Engineer: Which surface of the target does this antibody Fv cover? The target is the UPF0225 protein BN692_00865 from Betaproteobacteria.

Target sequence: MKKKKAPALCPCGSLLDYKDCCGRFHEKEPAPDALSLMKSRYSAFVKKDADYLLRTWHESTRPSVLDLSEPIKWLGLEIVSYESEGDSATVSFIARGKINGRAFQQVEKSRFVRENGLWFYVDGDVADEHA

Starting design: VH: EVQLVQSGAEVKKPGESLKISCKGSGYTSTNYDIGWVRQMPGKGLEWMGLINPEPSDAEYSPSFQGQVTISADKSITTAYLQWSSLKASDTAMYYCARLGGFHLSGRMSWGQGTLVTVSS VL: DIVMTQTPLSSPVTLGQPASISCRSSQSPNASMGSLLFSWLQQRPGQPPRLLIYEVSKKFSGVPDRFSGSGAGTDFTLKISRVEAEDVGVYYCMQARPFTMTFGGGTKVEIK

Structure prediction before any mutation:
Amino acid sequence: MKKKKAPALCPCGSLLDYKDCCGRFHEKEPAPDALSLMKSRYSAFVKKDADYLLRTWHESTRPSVLDLSEPIKWLGLEIVSYESEGDSATVSFIARGKINGRAFQQVEKSRFVRENGLWFYVDGDVADEHA
Amino acid sequence: EVQLVQSGAEVKKPGESLKISCKGSGYTSTNYDIGWVRQMPGKGLEWMGLINPEPSDAEYSPSFQGQVTISADKSITTAYLQWSSLKASDTAMYYCARLGGFHLSGRMSWGQGTLVTVSS
Amino acid sequence: DIVMTQTPLSSPVTLGQPASISCRSSQSPNASMGSLLFSWLQQRPGQPPRLLIYEVSKKFSGVPDRFSGSGAGTDFTLKISRVEAEDVGVYYCMQARPFTMTFGGGTKVEIK
Repeated sequence: MKKKKAPALCPCGSLLDYKDCCGRFHEKEPAPDALSLMKSRYSAFVKKDADYLLRTWHESTRPSVLDLSEPIKWLGLEIVSYESEGDSATVSFIARGKINGRAFQQVEKSRFVRENGLWFYVDGDVADEHA
Repeated sequence: EVQLVQSGAEVKKPGESLKISCKGSGYTSTNYDIGWVRQMPGKGLEWMGLINPEPSDAEYSPSFQGQVTISADKSITTAYLQWSSLKASDTAMYYCARLGGFHLSGRMSWGQGTLVTVSS
Repeated sequence: DIVMTQTPLSSPVTLGQPASISCRSSQSPNASMGSLLFSWLQQRPGQPPRLLIYEVSKKFSGVPDRFSGSGAGTDFTLKISRVEAEDVGVYYCMQARPFTMTFGGGTKVEIK
């Protein structure tokens, strides 16, 4: 009994407890903006919450099946920029992880839209040239 | 732009060793895996394995584990595919490919291929 | 352990007519932060493979508009709206996993 679990901090990096941060959006209420949606979707990837990811995915680009079984150990999320105008937004970010001890990062500019008062992830441009 | 330039065609006899190369440019070598693909004459593409130049960890398809050695020299952005003892069945075209950002993006750049002919 | 099955194996097409190539996977493609890691490659006679379509439907740089990709679940399609002589070759579907790639068996497109 010497192993103590880290506090249930939100994976998004807010330093709040998960249940008071992204957990609200996973369980209780929709994310109020694209930035919150992006952070909560990252947290959902960490927690392997496929249902949240699929229901916040815009219908035009939503996969019919989402396989989250790969053993990714997510290490953090860095928001690079956020731009919002009306019912459209973009969030640029770096997500870092490991697979079998090998580190990687995903640099992406994600596009979001708001329809009927709800924000949805549409798609993103994954950067190839970032070092 | 990303470019992969492979070493020239090889004609070998069974039992000989061989090391072919894939030199990359236009990207930071430590951020990308290099994969190797075999295409036997008249056949489709077969995944052989990959290497991350830093820390030079190779991963192999089960069919090729123990059959070849994949290595890299990050200082010159070069990956290698190597046989200790060639067989006639190793006659094929061998391609290298740079896998898009940490191989998870699905983007790829391909080398021109190296034809290896092994015959008595 | 993923099996990628392409149909047809050969697609003879009249010049200027459409072609459609199907790929069925035994497992759905991996998703990486919302990006499905499923691609189409073209290999013209005597040439290395080249990327045509990535992330199911995104055209790679320099790929003509006549090529399009679509799909969901385990079923994916490459379409050529009007086949041209330069489109002759073998087409492969492909999906990526962390340390491996899986290719379909290939579909030969040729002018009849």

Analyst: It covers a hydrophobic patch around Tyr42, Phe45, Trp74 and Phe93, the strand from Arg102 to Gln106, and loops bearing Asp67, Glu70 and Asp128. Nothing here is measured; structures and outcomes alike are a model's predictions. H: and L: mark the binder's heavy and light chains, and target residues have no prefix. Numbering is sequential along each chain.

Engineer: Take H:G101L, H:L104D and L:P98S. H:Gly101 grazes Asp128, H:Leu104 has no steady contact, and L:Pro98 rests on Glu70 and Ile99. Does this variant bind more tightly or more loosely than the start?

Analyst: More loosely, the model predicts. It finds no reliable pose, so contacts cannot explain the loss.

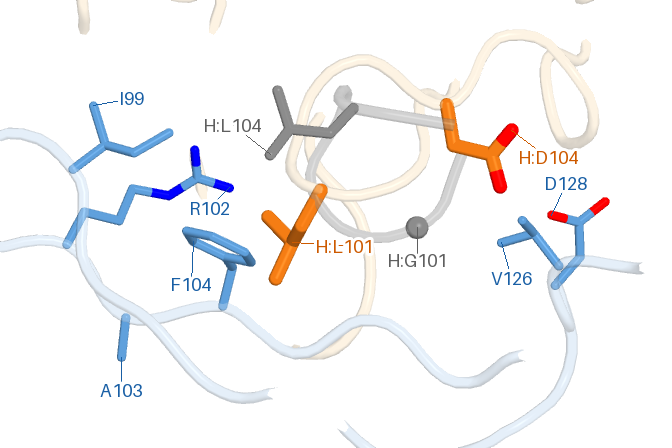
H:G101L and H:L104D are overlaid on the earlier pose near Arg102, Phe104 and Asp128, with old side chains gray, new ones orange and target residues blue. The close-ups each come from a single predicted structure, whose polar contacts are dashed; the text counts only contacts that most of the models share.

Engineer: H:Asn52 lies against Arg102, while H:Arg107 forms a salt bridge with Asp128 and a hydrogen bond to Val126's backbone. Would you keep or drop H:N52Y with H:R107F?

Analyst: Drop it; predicted binding suffers. The pose is uncertain. Phenylalanine cannot form that salt bridge, which may contribute.

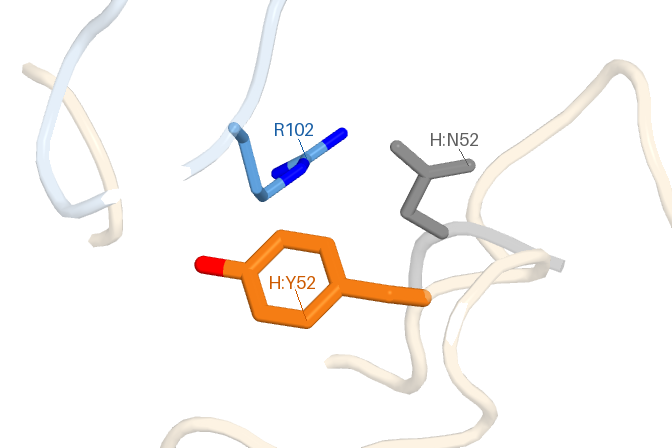
H:N52Y is shown beside Arg102.

Engineer: Would L:G34F with L:K58H mature affinity? L:Gly34 brushes Phe45, Trp57 and Tyr121, and L:Lys58 hydrogen-bonds to Gly124's backbone.

Analyst: No, it erodes predicted affinity. Without a dependable pose, crowding by the new ring and histidine's shorter reach are only guesses.

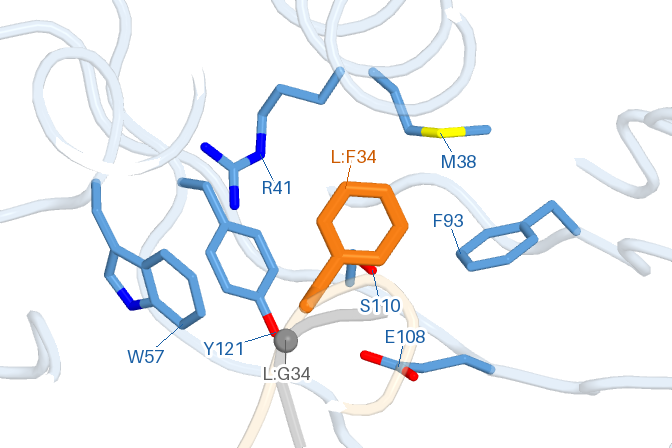
L:G34F is shown among Met38, Arg41, Trp57 and Tyr121.

Engineer: L:Ala31 only skims Leu66 and Asp67. Does L:A31F bind less or more avidly?

Analyst: More avidly in the model, and it becomes the running best. The pose shifts, and the ring settles against Glu70, Ile72, Ile99 and Phe104. H:Phe102 and H:Leu104 gain backbone hydrogen bonds with Gln105, while H:Arg107 loses its bond to Val126. Burying hydrophobic surface that alanine cannot reach probably drives the gain.

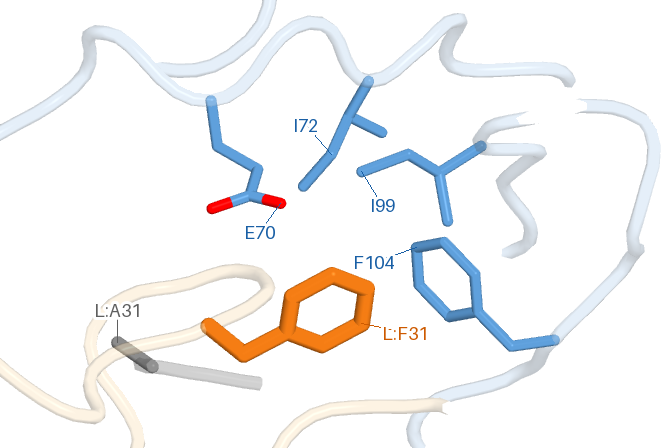
L:A31F is shown with Glu70, Ile72, Ile99 and Phe104, the old binder overlaid on the new pose.

Engineer: H:Phe102 now lies along Ala103, Phe104 and Gln105, and both L:Ser32 and L:Ser35 hydrogen-bond to Gln106. Would H:F102M, L:S32V and L:S35E hold the target more firmly?

Analyst: No, less firmly, by prediction. No trustworthy pose emerges, though removing both hydroxyls beside Gln106 may be costly.

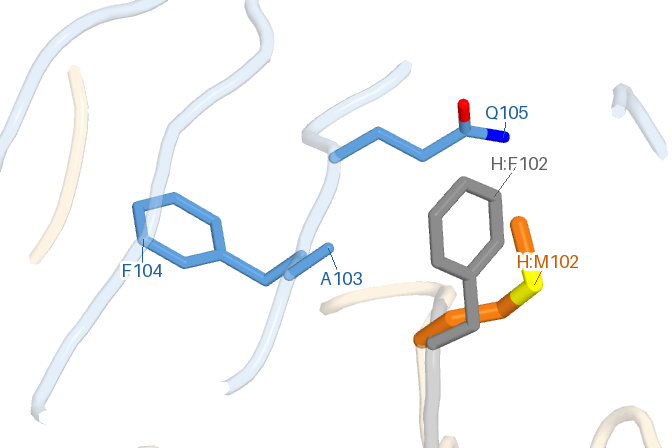
H:F102M is shown beside Ala103, Phe104 and Gln105.

Engineer: Tighter or looser after H:F102L, L:F31L and L:S32G? These replace the ring along Gln105, the ring against Ile72 and Ile99, and a serine bonded to Gln106.

Analyst: Neither, really, as computed, so the running best stays. H:Leu102 meets Gln106, L:Leu31 keeps Glu70 and Ile99, and L:Gly32 makes only light contacts. Added packing by H:Arg107 and L:Pro98 may offset the smaller side chains.

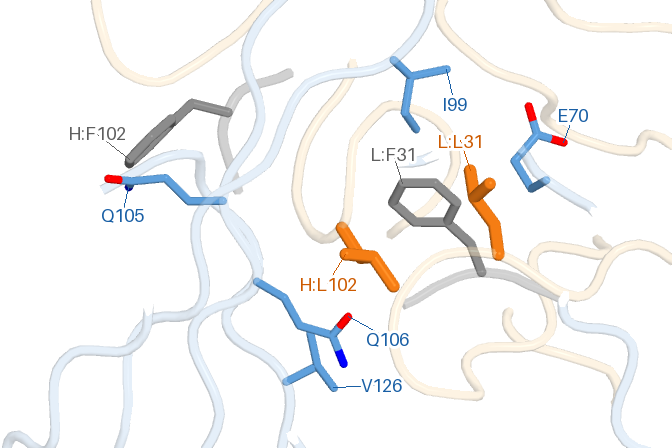
H:F102L and L:F31L are shown near Glu70, Ile99 and Gln106, the old binder overlaid on the new pose.

Engineer: In the running best, H:Arg107 just grazes Asp128. Does H:R107F alone bind more tightly or more loosely?

Analyst: More loosely, according to the model, which cannot place it confidently. A positive charge may suit this acidic neighborhood even without close contact.

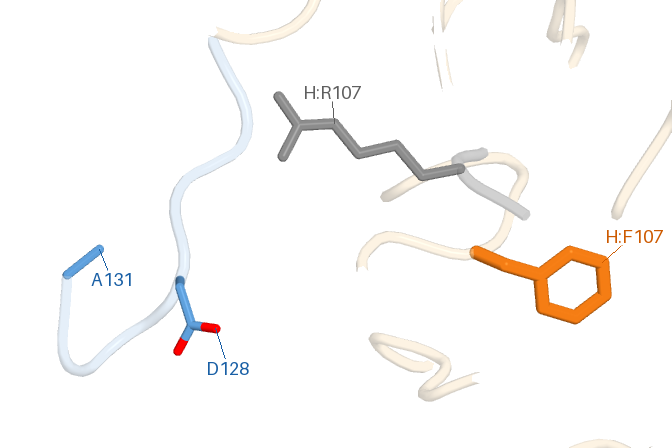
H:R107F is shown near Asp128 and Ala131.

Engineer: Keep or drop H:E59D with H:F102H? H:Glu59 has no stable partner, and H:Phe102 covers Ala103 through Gln105.

Analyst: Either way; predicted binding doesn't shift, and it isn't carried forward. H:Asp59 also lacks a partner. Histidine retains the packing and backbone bond with Gln105, which may be enough here.

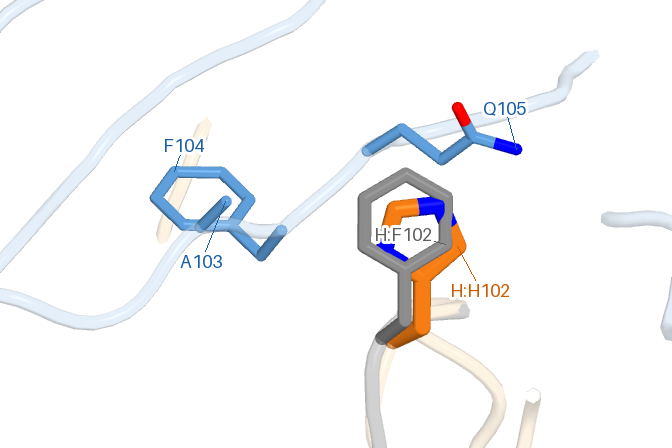
H:F102H is shown beside Ala103, Phe104 and Gln105.

Engineer: Would L:N30D, L:F31Y and L:F99R mature affinity? L:Asn30 bonds to Asp67's backbone, L:Phe31 sits among Glu70, Ile72, Ile99 and Phe104, and L:Phe99 leans on Ile99 and Arg102.

Analyst: No, they erode predicted affinity severely, leaving no credible pose. Any could be responsible: an acid near Asp67, a hydroxyl in a hydrophobic site, or a positive charge near Arg102.

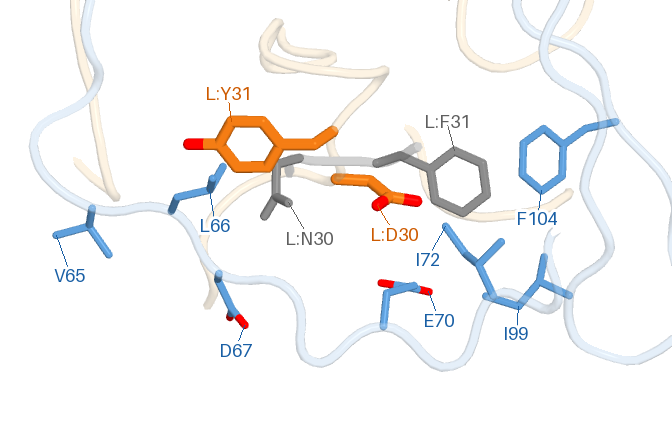
L:F31Y and L:N30D are overlaid on the earlier pose near Asp67, Glu70, Ile72 and Ile99.

Engineer: Consider H:E59N, H:F102Y and H:R107Y. The glutamate has no steady contact, the phenylalanine lines Ala103 through Gln105, and the arginine skims Asp128. Does this bind less or more avidly?

Analyst: About equally avidly in the model, so the running best stands. H:Asn59 brushes Arg102, and H:Tyr102 keeps the old contacts while adding a hydrogen bond to Gln105. H:Tyr107 rests on Asp128 as H:His103 leaves it, so gains and losses may cancel.

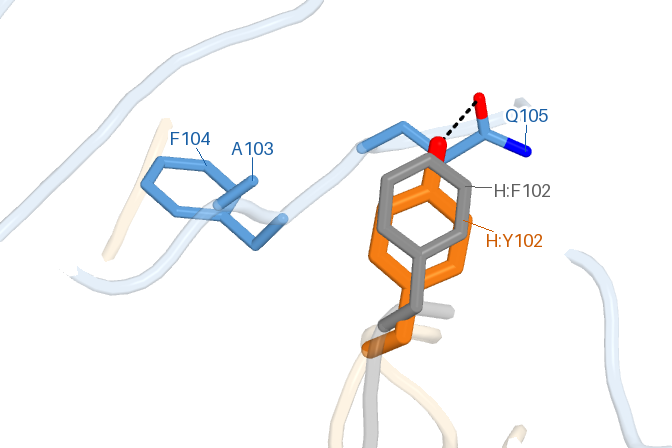
H:F102Y is shown beside Ala103, Phe104 and Gln105.

Engineer: H:Asp33 forms a salt bridge with Arg102. With H:D33R, would the binder hold on more firmly?

Analyst: No, about as firmly as before, by prediction, and it isn't adopted. The new arginine hardly touches Arg102, but H:Asp57 takes over the salt bridge, probably cushioning the charge reversal.

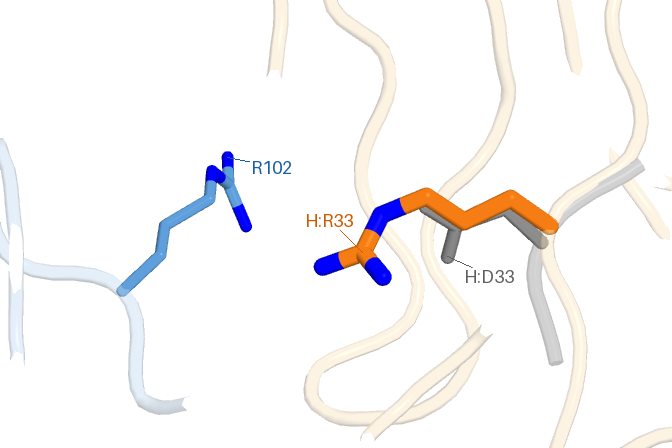
H:D33R is shown beside Arg102.

Engineer: H:Asn31 makes no lasting contact, and L:Ser32 hydrogen-bonds to Gln106. Tighter or looser after H:N31D with L:S32G?

Analyst: Much tighter, the model predicts, and both join the running best. L:Gly32 lightly touches Phe45, Ile72, Trp74 and Gln106, while H:Asp31 sits near the like-charged Glu129. These contacts don't explain so large a gain. Glycine might let the loop settle, but it also appeared in a neutral variant, so neither replacement earns the credit alone.

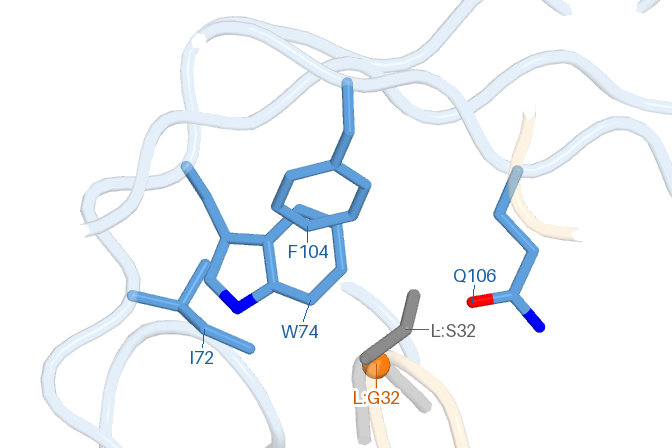
L:S32G is shown among Ile72, Trp74, Phe104 and Gln106.

Engineer: H:Arg98 brushes Asp128 and His130. Does H:R98K bind more tightly or more loosely than the running best?

Analyst: Neither; it is expected to bind about as well, and arginine stays. Lysine makes no steady contact, suggesting those light touches matter little.

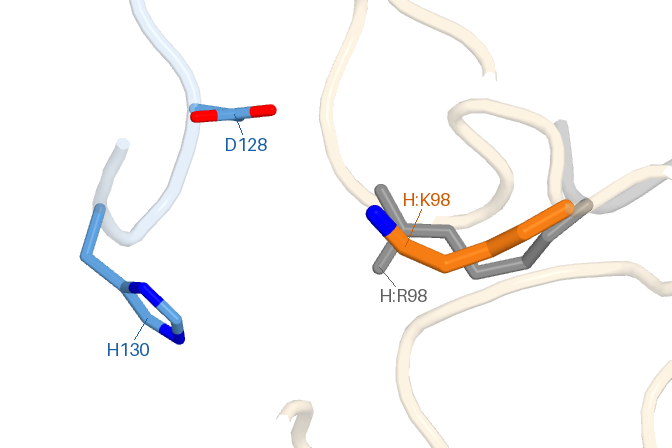
H:R98K is shown near Asp128 and His130.

Engineer: Keep or drop H:P55D, H:F102G and L:M33F? H:Pro55 has no regular partner, H:Phe102 lines Ala103 through Gln105, and L:Met33 nestles among Tyr42, Phe45, Trp74 and Phe93.

Analyst: Drop it; modelled binding suffers. L:Phe33 occupies the same patch, but H:Gly102 keeps only its backbone bond. H:Leu104 and L:Ser35 lose their bonds to Gln105 and Gln106. A weaker grip on that strand plausibly outweighs new contacts with Arg102 and His130.

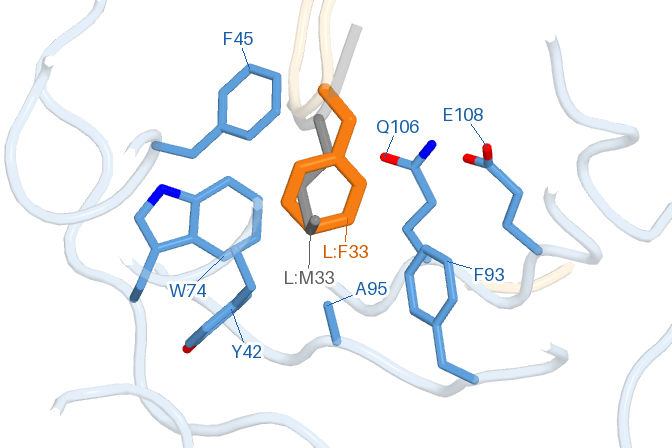
L:M33F is shown among Tyr42, Phe45, Trp74 and Phe93.

Engineer: Would H:H103G, L:N30Y and L:S35G count as affinity-maturing? H:His103 rests on Asp128, L:Asn30 bonds to Asp67's backbone, and L:Ser35 bonds to Gln106.

Analyst: No, computed affinity erodes sharply. The tyrosine reaches Phe45 and Leu66, but neither glycine holds a contact, and H:Leu104 loses its backbone bond with Gln105. The new packing apparently cannot repay the lost hydrogen bonds.

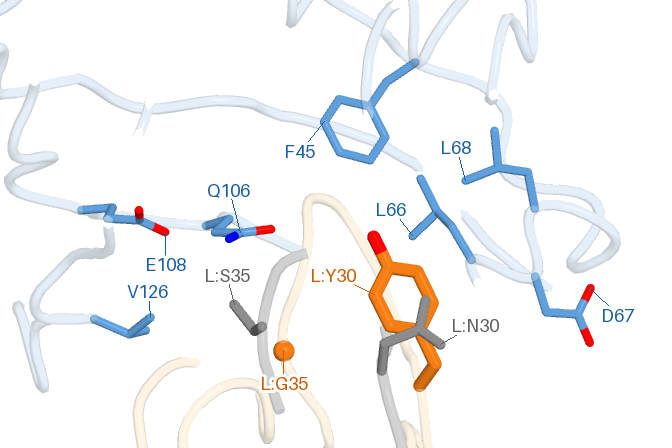
L:N30Y and L:S35G are shown near Phe45, Leu66, Asp67 and Gln106.

Engineer: Take H:D57F, H:H103N and L:F99V. H:Asp57 has no steady contact, H:His103 lies against Asp128, and L:Phe99 against Ile99 and Arg102. Does this bind less or more avidly?

Analyst: More avidly, by prediction, and all three are carried forward. The new contacts are faint: H:Phe57 with Gly101 and Arg102, H:Asn103 with Glu129, and L:Val99 with Glu70, Ile99 and Asn100. Elsewhere, H:Phe102 gains Gln106, L:Met33 gains Met38 and L:Glu55 gains Val126, although both backbone bonds with Gln105 go. The benefit may lie in this repacking, with no single replacement isolated.

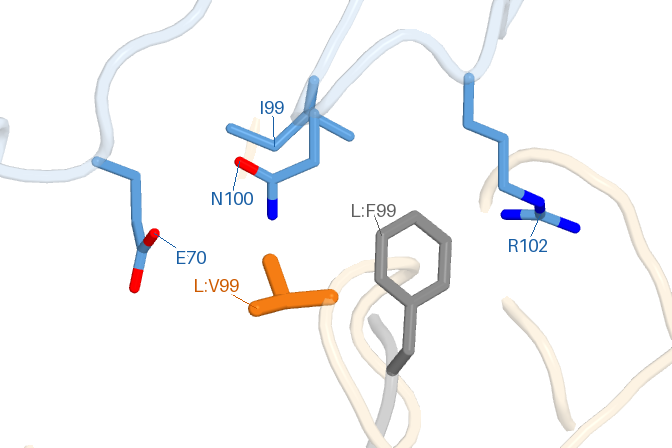
L:F99V is shown near Glu70, Ile99, Asn100 and Arg102.

Engineer: Would H:L104I, L:F31I and L:S35K hold on more firmly? H:Leu104 grazes Arg102, L:Phe31 contacts Glu70, Ile72, Ile99 and Phe104, and L:Ser35 bonds to Gln106.

Analyst: No, far less firmly in the model. The pose shifts. H:Ile104 engages Phe104 through Gln106, and L:Lys35 pairs with Glu108 and bonds to Gly124's backbone. However, L:Ile31 retains only Ile99, and H:Phe102 loses its packing against Gln105 and Gln106. Those losses probably outweigh the additions.

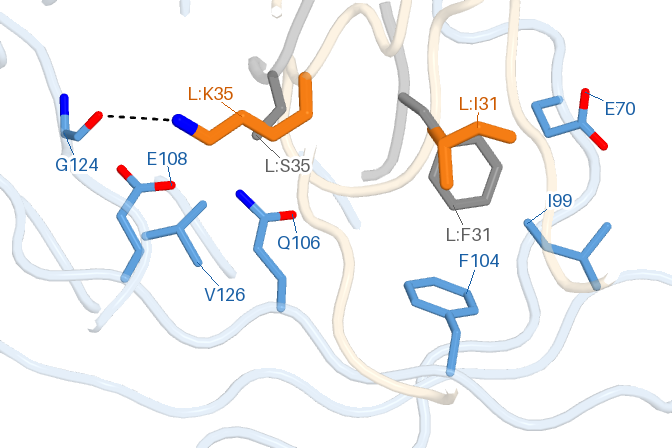
L:S35K and L:F31I are shown near Ile99, Phe104, Gln106 and Glu108.

Engineer: Which design is best overall?

Analyst: The one carrying H:N31D, H:D57F, H:H103N, L:A31F, L:S32G and L:F99V. It is predicted to bind far better than the start, with a confidently modelled interface.

Final design: VH: EVQLVQSGAEVKKPGESLKISCKGSGYTSTDYDIGWVRQMPGKGLEWMGLINPEPSFAEYSPSFQGQVTISADKSITTAYLQWSSLKASDTAMYYCARLGGFNLSGRMSWGQGTLVTVSS VL: DIVMTQTPLSSPVTLGQPASISCRSSQSPNFGMGSLLFSWLQQRPGQPPRLLIYEVSKKFSGVPDRFSGSGAGTDFTLKISRVEAEDVGVYYCMQARPVTMTFGGGTKVEIK

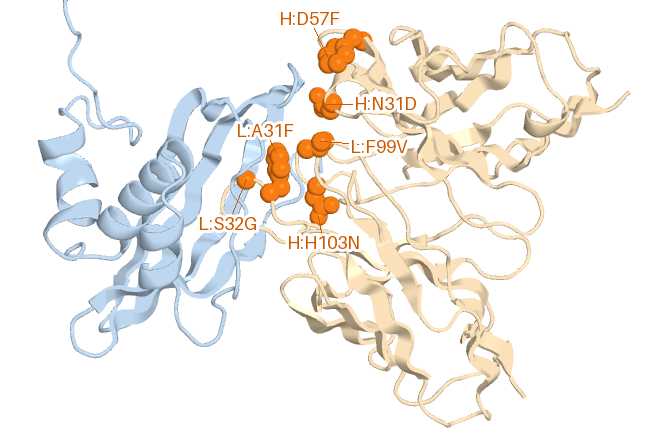
The whole final complex is shown with the target pale blue, the binder pale orange and the side chains that differ from the start as orange spheres.

Engineer: What does this target want from a binder?

Analyst: The predictions favor hydrophobic anchors: L:Phe31 against Ile72, Ile99 and Phe104, L:Met33 in the aromatic patch around Trp74, and H:Phe102 along Phe104 through Gln106. Only L:A31F improves predicted binding as a lone replacement. At H:102, tyrosine, histidine and leucine all appear in neutral variants, suggesting some latitude.

Around those anchors, they favor polar partners: L:Asn30 for Asp67's backbone, L:Ser35 for Gln106 and an acid, here H:Asp33, for Arg102. Positive side chains meet the target's acids, with H:Arg107 at Asp128, L:Lys58 at Asp125 and L:Arg97 at Glu70. They also favor L:Gly32 together with H:Asp31, which ends up against His130.

They disfavor phenylalanine at H:107. Less certainly, because the replacements come in groups, they disfavor replacing L:Asn30 or L:Ser35, tyrosine or isoleucine at L:31, bulk at L:34 and glycine at H:102.